Designing a minibinder against HicB

The binder covers a surface of the pilus assembly protein HicB, from Paenibacillaceae, where strands and loops meet helices. Nonpolar side chains lie there among many acidic ones. The binder is a three-helix protein of 73 residues that makes contact through its first and third helices. All structures here come from modelling, and all binding effects are predicted from those structures, not measured.

Target sequence: MSKKDVYRFWALLDTADEGISVRFPDLPGCLTSGDSAEEAYAAAREALEGFLYVMEQDGDSIPAPSPLDVILAQADVGEAACDVQVYMPVVREAMENKAVKKTLSVPKWLNDAAESQHLNFSQVLQEGLKRNLGIDNQRV

Starting binder: ESELERWFPFALRYAKHLIRNSDGRHRKAAEKLIEELEELYDMAGKLSRREVIRRLSKAMRPIQAFFRELRRQ

Co-folded model of the target and the binder:
């Protein structure tokens, strides 16, 4: 299976009580809510982005979206369908650039020397990793 | 009924994924959320399908806010 840049899924918005519940019939577990229609739609987009990202990271198959008539057949009274589209490269870039904490051991003499020079351990590590991976092109 | 069996595993895995990718500051909040989801699963046979979905939808809000925070940094 290959990653796609764009995904579109129908959400069902339920206004039964206070707030609006959002579910994606094609993606069980992709749920959220908002206090208004505007908030619920924004939440739906963010929930879909996060859910698909996790599915991609876990290697899960992302199903094809159902057509609207299939979605409406699953709707409860009082639910409205909403077309939600996401662009995953933006999500992946944001998550891939996030710092990841690593616990490392360094010999004391080397640690003390590096600290005395006020070296940024994280920056030095990243430069070393990029060099060993052949990924030092951001500084062209 | 069987819809619930589809919803819970994904929600739980999503929460666990966020815990693995967060600092310790948010870990307790995420663990508490997992406990709430498991508790709701145990009660699901006593609630209507619509009520279960409503409670799940609200329970997922903190996870989503957590994901939004991760994306900003």
């Amino acid at each position: 299976m290959s990653k796609k840049d764009v995904y579109r899924f129908w959400a069902l918005l339920d206004t039964a009580d206070e707030g609006i519940s959002v579910r994606f019939p094609d993606l069980p577990g992709c749920l959220t809510s908002g206090d208004s229609a505007e908030e619920a739609y924004a939440a739906a987009r963010e929930a879909l982005e996060g859910f698909l990202y996790v599915m991609e990271q876990d290697g899960d198959s992302i199903p094809a979206p159902s057509p609207l008539d299939v979605i409406l057949a699953q709707a409860d009274v009082g639910e409205a369908a909403c077309d939600v589209q996401v662009y995953m490269p933006v999500v992946r870039e944001a998550m891939e650039n996030k710092a990841v904490k690593k616990t490392l051991s360094v010999p004391k003499w080397l640690n003390d020397a590096a600290e005395s020079q006020h070296l940024n351990f994280s920056q030095v590590l990243q430069e070393g990793l990029k060099r060993n991976l052949g990924i030092d092109n951001q500084r062209v | 009924e069987s819809e619930l069996e589809r919803w819970f595993p994904f929600a739980l895995r999503y929460a666990k994924h966020l815990i693995r990718n967060s600092d310790g500051r948010h870990r307790k909040a995420a663990e508490k959320l997992i406990e709430e989801l498991e508790e709701l699963y145990d009660m699901a046979g006593k609630l209507s399908r619509r009520e279960v979905i409503r409670r799940l939808s609200k329970a997922m809000r903190p996870i989503q806010a957590f994901f939004r925070e991760l994306r900003r940094q």

Each round makes several replacements in the best design so far and is compared with it.

Is binding impaired by Arg50Asn/Leu70Gln/Arg71His? Yes, the prediction is that it's impaired. All three sit on the binder's third helix. Arg50 gives up a salt bridge to the target's Asp14 and a hydrogen bond to its Val77 backbone, while Gln70 loses the target's Met95. His71 rests against the target's Val91 and Ala94 but no longer pairs with Glu49. Removing two positive charges from an acidic surface is a plausible cost, and the starting design stays.

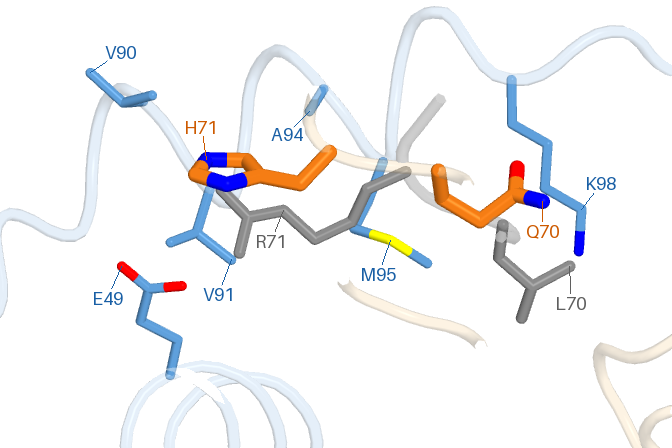
Arg71His and Leu70Gln near the target's Glu49, Val91, Ala94, Met95 and Lys98, with old side chains gray, new ones orange and target residues blue. In every panel, a dashed line is a polar contact in that particular model; some don't hold up in repeat predictions, and the text doesn't count them.

Will the target be bound less tightly after Arg50Val/Phe67Arg/Arg71Lys? Yes, far less tightly, by prediction. The variant finds no reliable placement, so its contacts are unknown. The binder's Phe67 normally nestles among the target's Gly50, Tyr53, Val91 and Met95. A charge probably suits that nonpolar site poorly, though both arginine replacements may contribute.

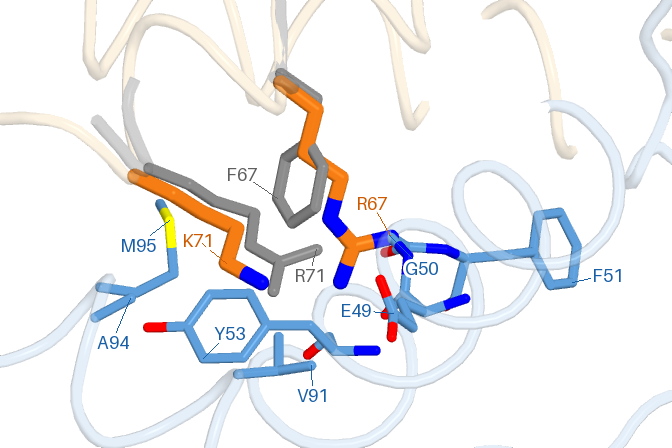
Phe67Arg and Arg71Lys, laid onto the earlier design's pose, near the target's Glu49, Tyr53, Val91 and Met95.

What verdict would you give Arg49Gln/Arg61Ala? Neutral; predicted binding is about flat. On the third helix, Arg49 loses a salt bridge to the target's Asp76 but also escapes the like charge of its Arg23, and the binder's Arg50 picks up Asp76. Ala61 gives up bonds to the target's Ser33 and Asp35. Both arginines look dispensable, but without a gain the starting design stays.

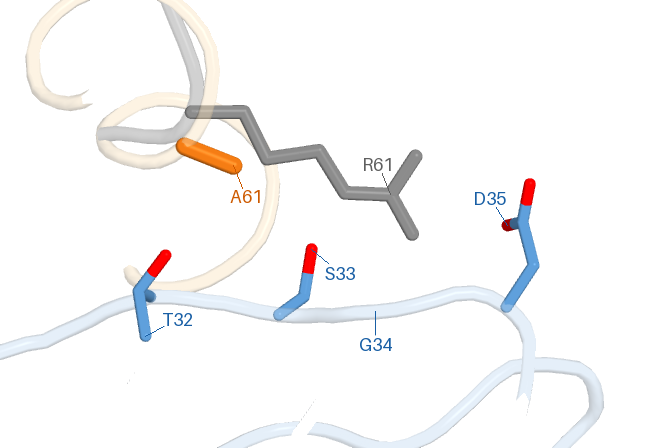
Arg61Ala beside the target's Thr32, Ser33 and Asp35.

Is binding impaired by Phe10Leu/Arg13Lys? Not at all; it's predicted to be enhanced. On the first helix, Leu10 keeps the target's Pro28 and lets go of Phe51. Lys13 retains arginine's salt bridges to the target's Asp58 and Asp60 and also lies against Asp58. These modest shifts don't clearly explain the gain. Both replacements are carried forward.

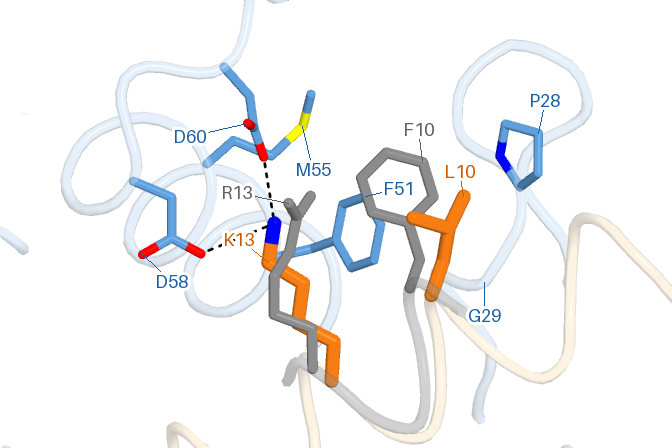
Phe10Leu and Arg13Lys near the target's Pro28, Phe51, Asp58 and Asp60.

Will the target be bound less tightly after Trp7Glu/Arg61Ala/Gln64Asn? No, about equally tightly in the model. On the first helix, Glu7 trades tryptophan's contact with the target's Arg23 for a hydrogen bond to its Gly29 backbone. Ala61 again sheds arginine's bonds, and on the third helix Asn64 moves a backbone hydrogen bond from the target's Ala47 to Leu31. Position 7 seems not to need a large ring. Nothing is kept.

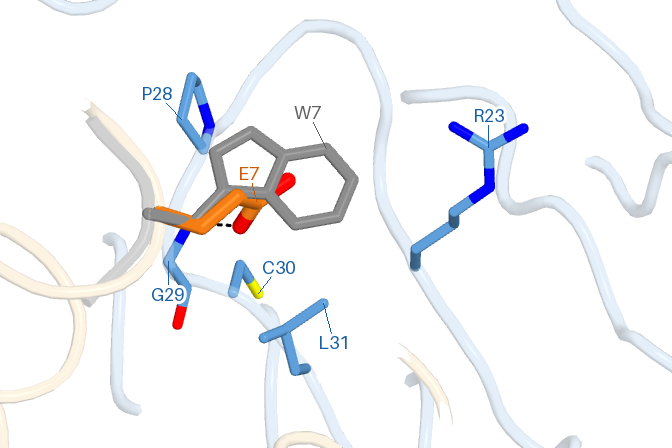
Trp7Glu beside the target's Arg23, Pro28 and Gly29.

What verdict would you give Trp7Phe/Leu10Ser/Leu18Ile? Neutral; computed binding hardly moves. Phe7 still covers the target's Pro28, Ser10 shifts from Pro28 to Phe51, and Ile18 loses the target's Val54. The binder's Phe66 meanwhile reaches the target's Met95 and Lys98, perhaps offsetting the smaller first-helix side chains. The best design so far stands.

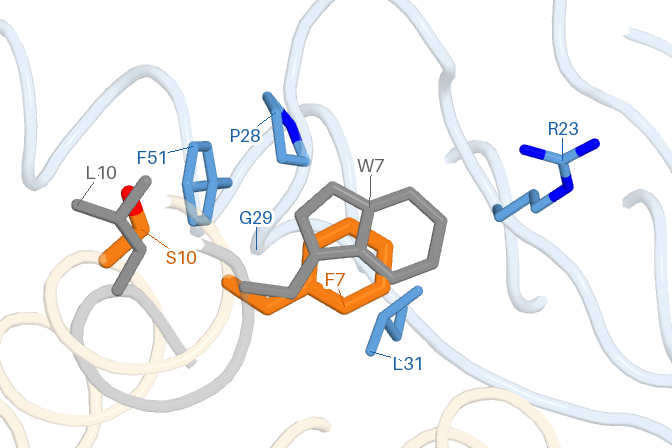
Trp7Phe and Leu10Ser near the target's Arg23, Pro28 and Phe51.

Is binding impaired by Ala11Ser/Arg68Ala? Yes, the model has it impaired. On the first helix, Ala11 fits against the target's Gly29, which serine only grazes. On the third, Ala68 loses arginine's salt bridge and close packing with the target's Glu46. Either loosened contact could account for the decline.

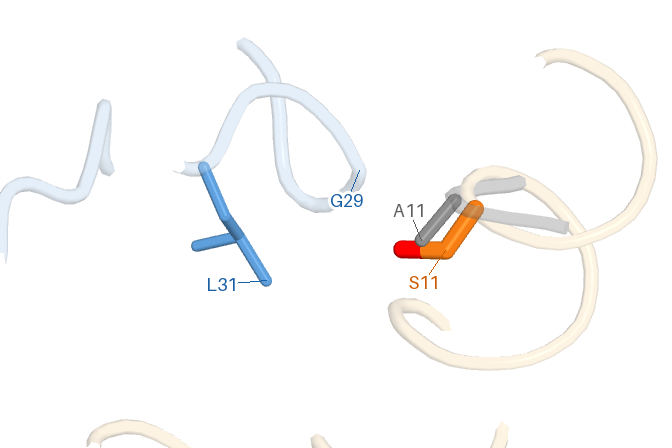
Ala11Ser beside the target's Gly29 and Leu31.

Will the target be bound less tightly after Asn21Tyr/Gln64Asn? No, it's expected to be bound about equally tightly. The binder's Asn21, on the first helix, has no lasting partner, whereas tyrosine reaches the target's Tyr53 and Met95. Asn64 exchanges its hydrogen bond to the target's Ala47 for bonds to Leu31 and Thr32. The added contacts bring no evident gain, and neither replacement is kept.

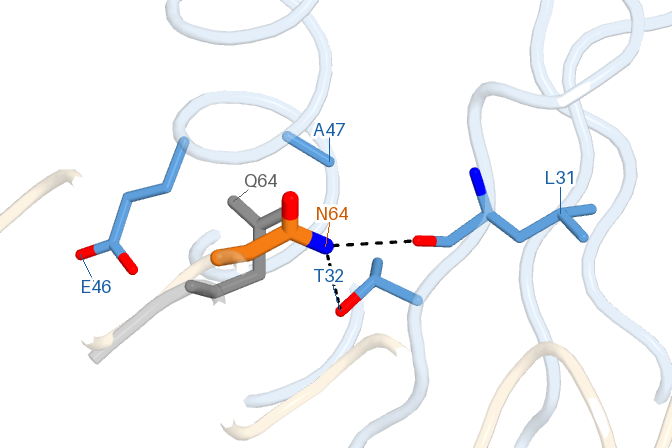
Gln64Asn among the target's Leu31, Thr32 and Ala47.

What verdict would you give Arg6Ala/Ile53Met/Arg54Glu? Strongly unfavourable; predicted binding falls a long way. Ala6, on the first helix, loses the target's Pro28. On the third, Met53 keeps the target's Arg23 and adds Leu31, while Glu54 turns a salt bridge with the target's Asp17 into a meeting of like charges. That repulsion is the likeliest cause, though it isn't tested alone.

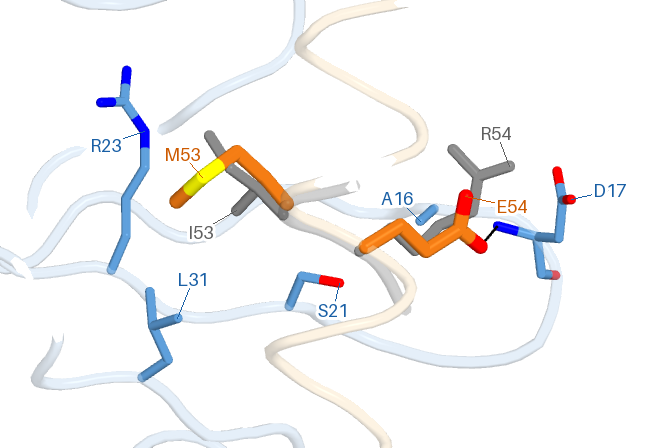
Arg54Glu and Ile53Met near the target's Asp17, Arg23 and Leu31.

Is binding impaired by Trp7Gln/Tyr14Phe/Ser57Ala/Arg61Ala? Not at all; the model finds it enhanced. Gln7 stays on the target's Pro28 and hydrogen-bonds to its Gly29 backbone. Phe14 keeps tyrosine's place against the target's Gly50, Phe51 and Val54. On the third helix, Ala57 and Ala61 give up polar bonds but sit against the target's Ser21, Thr32 and Ser33. Shedding hydroxyls may make these surfaces cheaper to bury, but no single replacement can take the credit. All four are carried forward.

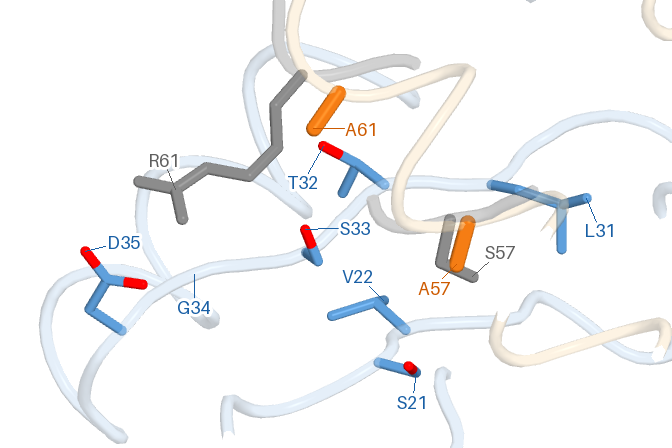
Ser57Ala and Arg61Ala against the target's Ser21, Thr32 and Ser33.

Will the target be bound less tightly after Ile53Val/Leu56Met/Met60Phe/Arg71Met? Yes, much less tightly, the model says. Along the third helix, Val53 still touches the target's Arg23, and Met56 and Phe60 still touch its Leu31. Met71 keeps the target's Val91 and Met95 but cannot form the salt bridge to Glu49. That loss may matter, as may an altered fit around the target's Leu31, since several contacts elsewhere slip.

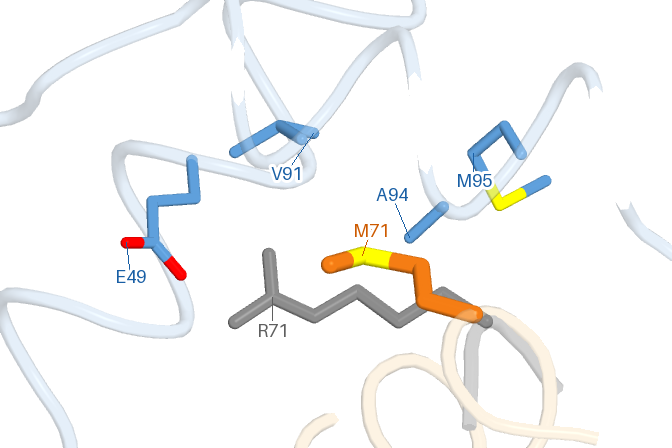
Arg71Met near the target's Glu49, Val91 and Met95.

What verdict would you give His17Phe/Gln64Asn/Arg71Ala? Unfavourable; modelled binding goes down. On the first helix, Phe17 spreads from the target's Val54 onto Tyr53 and Gln57, and Asn64 keeps glutamine's contacts. Ala71 loses the target's Glu49, Val91 and Met95. Gln64Asn has been tolerated before, so suspicion falls on the other two.

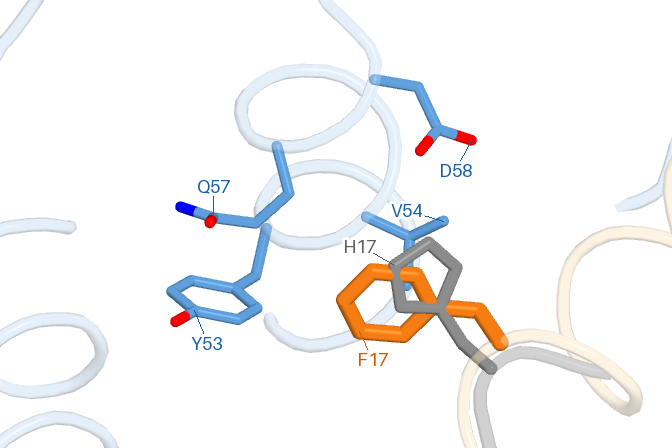
His17Phe beside the target's Tyr53, Val54 and Gln57.

Is binding impaired by Arg49Asn/Ala57Gly? Yes, it's predicted to be severely impaired. Asn49 leaves the target's Asp76, and this time the binder's Arg50 loses it too. Gly57 lacks the methyl group that rested on the target's Ser21 and Thr32. Since glutamine was tolerated at 49, the glycine is the stronger suspect: it probably leaves a gap and may loosen the helix.

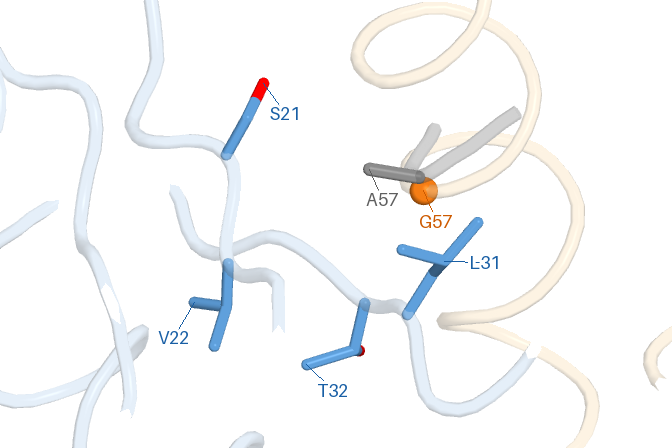
Ala57Gly near the target's Ser21, Leu31 and Thr32.

Will the target be bound less tightly after Pro9Arg/Gly45Pro/Arg68Gln? No, more tightly, according to the prediction. Gln68 remains against the target's Glu46, exchanging a salt bridge for a hydrogen bond to its backbone. Position 9, in the first helix, and position 45, in the second, make no lasting target contact before or after. They might act through the binder's fold, since removing a proline often steadies a helix. All three are carried forward.

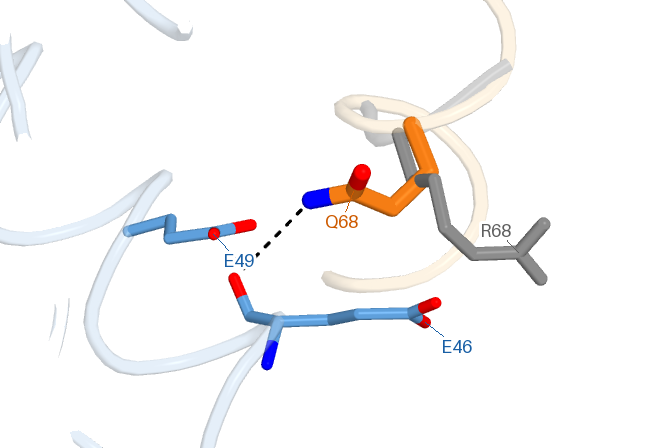
Arg68Gln beside the target's Glu46 and Glu49.

What verdict would you give Arg6Glu/Asn21Tyr/Lys58Arg? Neutral; expected binding stays about level. Glu6 touches the target's Pro28 as arginine did, and Tyr21 reaches its Met95. On the third helix, Arg58 keeps lysine's salt bridge to the target's Asp17 but drops a hydrogen bond to the Glu18 backbone. Either positive residue seems to serve there. Nothing is kept.

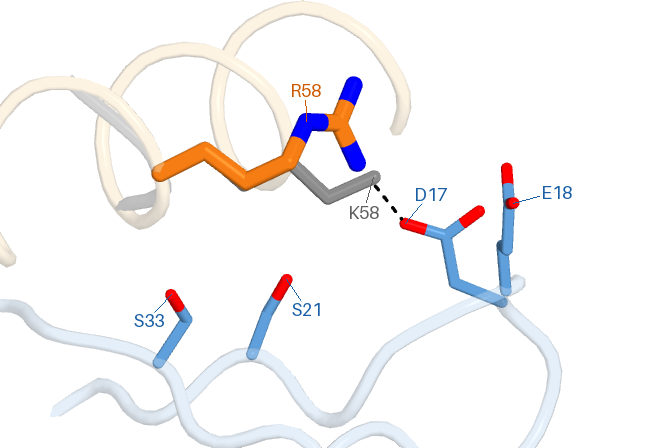
Lys58Arg beside the target's Asp17 and Glu18.

Is binding impaired by Lys58Glu/Ala61Arg/Gln68His? Yes, computed binding is impaired. Glu58 loses the target's Asp17 and Glu18, and His68 loses the hydrogen bond to its Glu46 backbone. Arg61 forms salt bridges with the target's Asp35 and Glu39, yet these don't rescue the variant. Placing an acid near the target's acidic loop is a plausible cost.

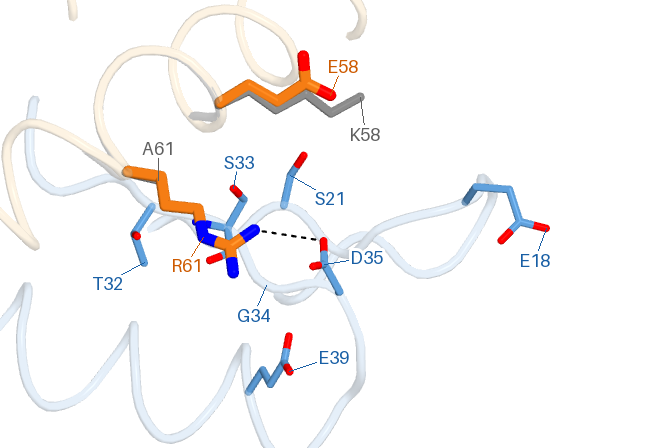
Ala61Arg and Lys58Glu near the target's Glu18, Ser33, Asp35 and Glu39.

Will the target be bound less tightly after His17Phe/Asn21Tyr? Yes, the model expects a looser hold. Phe17 again adds the target's Tyr53 and Gln57 to Val54, and Tyr21 reaches its Met95, while the binder's Gln68 loses its backbone hydrogen bond. Asn21Tyr has appeared in neutral rounds and His17Phe only in declines, which points to the phenylalanine. Its own contacts don't show why.

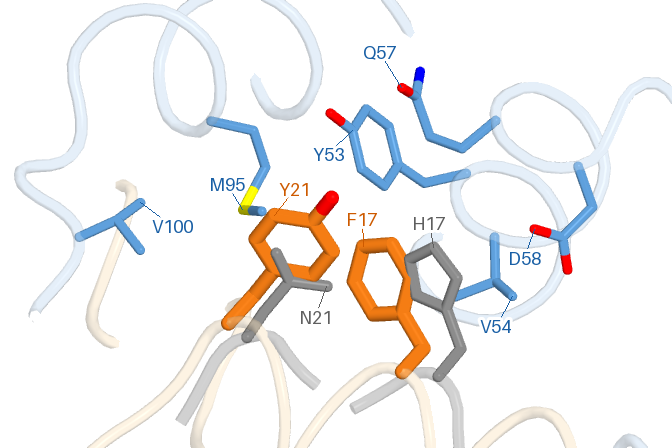
His17Phe and Asn21Tyr near the target's Tyr53, Val54, Gln57 and Met95.

What verdict would you give Ala11His/Lys13Tyr? Very unfavourable; predicted binding drops sharply. His11 touches the target's Leu31 as well as Gly29, and the binder's Gln7 and Gln64 lose their backbone hydrogen bonds to those residues, which suggests crowding. Tyr13 hydrogen-bonds to the target's Asp58 but forfeits the salt bridge to Asp60. Either replacement could be responsible.

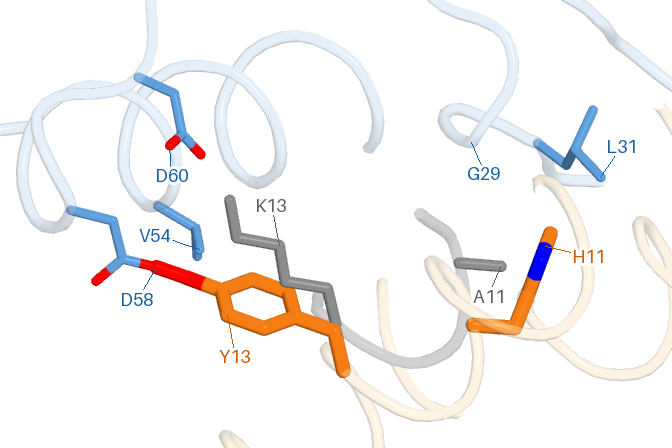
Lys13Tyr and Ala11His near the target's Gly29, Leu31, Asp58 and Asp60.

Is binding impaired by Asn21Tyr/Asp23Glu/Ala59Val? No, it's predicted to be preserved. Tyr21 once more meets the target's Met95. Glu23, in a binder loop, only brushes the target's Lys101, and position 59 on the third helix has no lasting partner with either side chain. These peripheral changes appear to matter little, and none is kept.

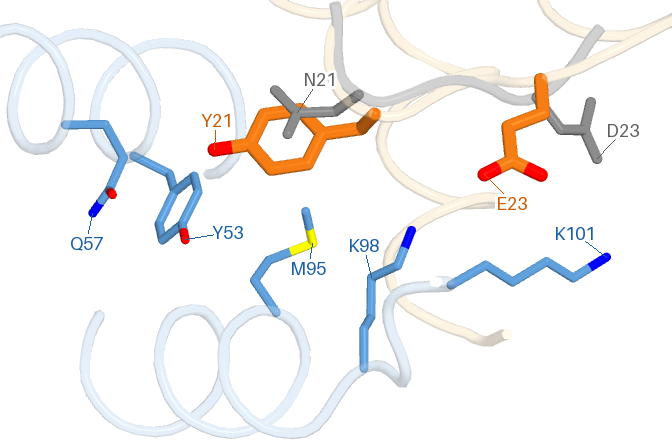
Asn21Tyr and Asp23Glu near the target's Tyr53, Met95 and Lys101.

The best design overall therefore combines Phe10Leu/Arg13Lys, Trp7Gln/Tyr14Phe/Ser57Ala/Arg61Ala and Pro9Arg/Gly45Pro/Arg68Gln. It is predicted to bind far better than the starting design, with a confidently modelled interface.

Final binder: ESELERQFRLALKFAKHLIRNSDGRHRKAAEKLIEELEELYDMAPKLSRREVIRRLAKAMAPIQAFFQELRRQ

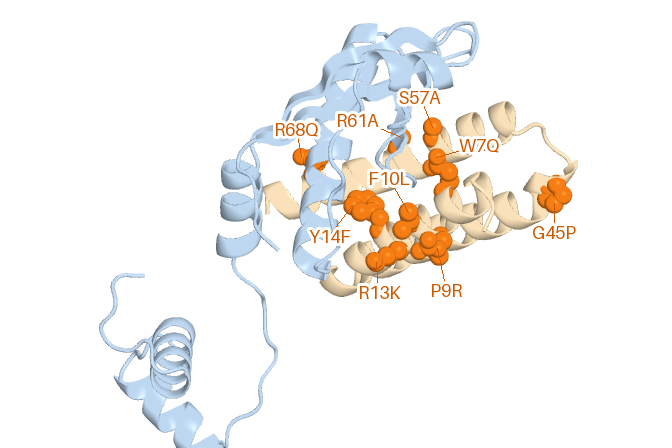
The whole final complex, with the target pale blue, the binder pale orange and side chains that differ from the start as orange spheres.

So what does this target want? Because replacements came in groups, each preference is an inference. The predictions favour a nonpolar core, with the binder's Phe14 on the target's Gly50, Phe51 and Val54, Phe67 among its Tyr53, Val91 and Met95, and Leu56 and Met60 on its Leu31. They favour alanine at binder positions 11, 57 and 61, where the target lies close, and glutamine at 7, 64 and 68 to hydrogen-bond with the target's backbone, though asparagine also serves at 64.

Around that core, the predictions favour positive binder residues facing the target's acids: Lys13 at Asp60, Arg50 and Arg54 at Asp14, lysine or arginine 58 at Asp17, and Arg71 at Glu49. Every variant that replaces the binder's Arg50 or Arg71 fares worse. The changes to avoid in the binder appear to be acids at 54 or 58, a charge at 67, glycine at 57, bulk at 11 and phenylalanine at 17. Extra contacts at the rim, such as those of a tyrosine at 21, bring no predicted benefit here.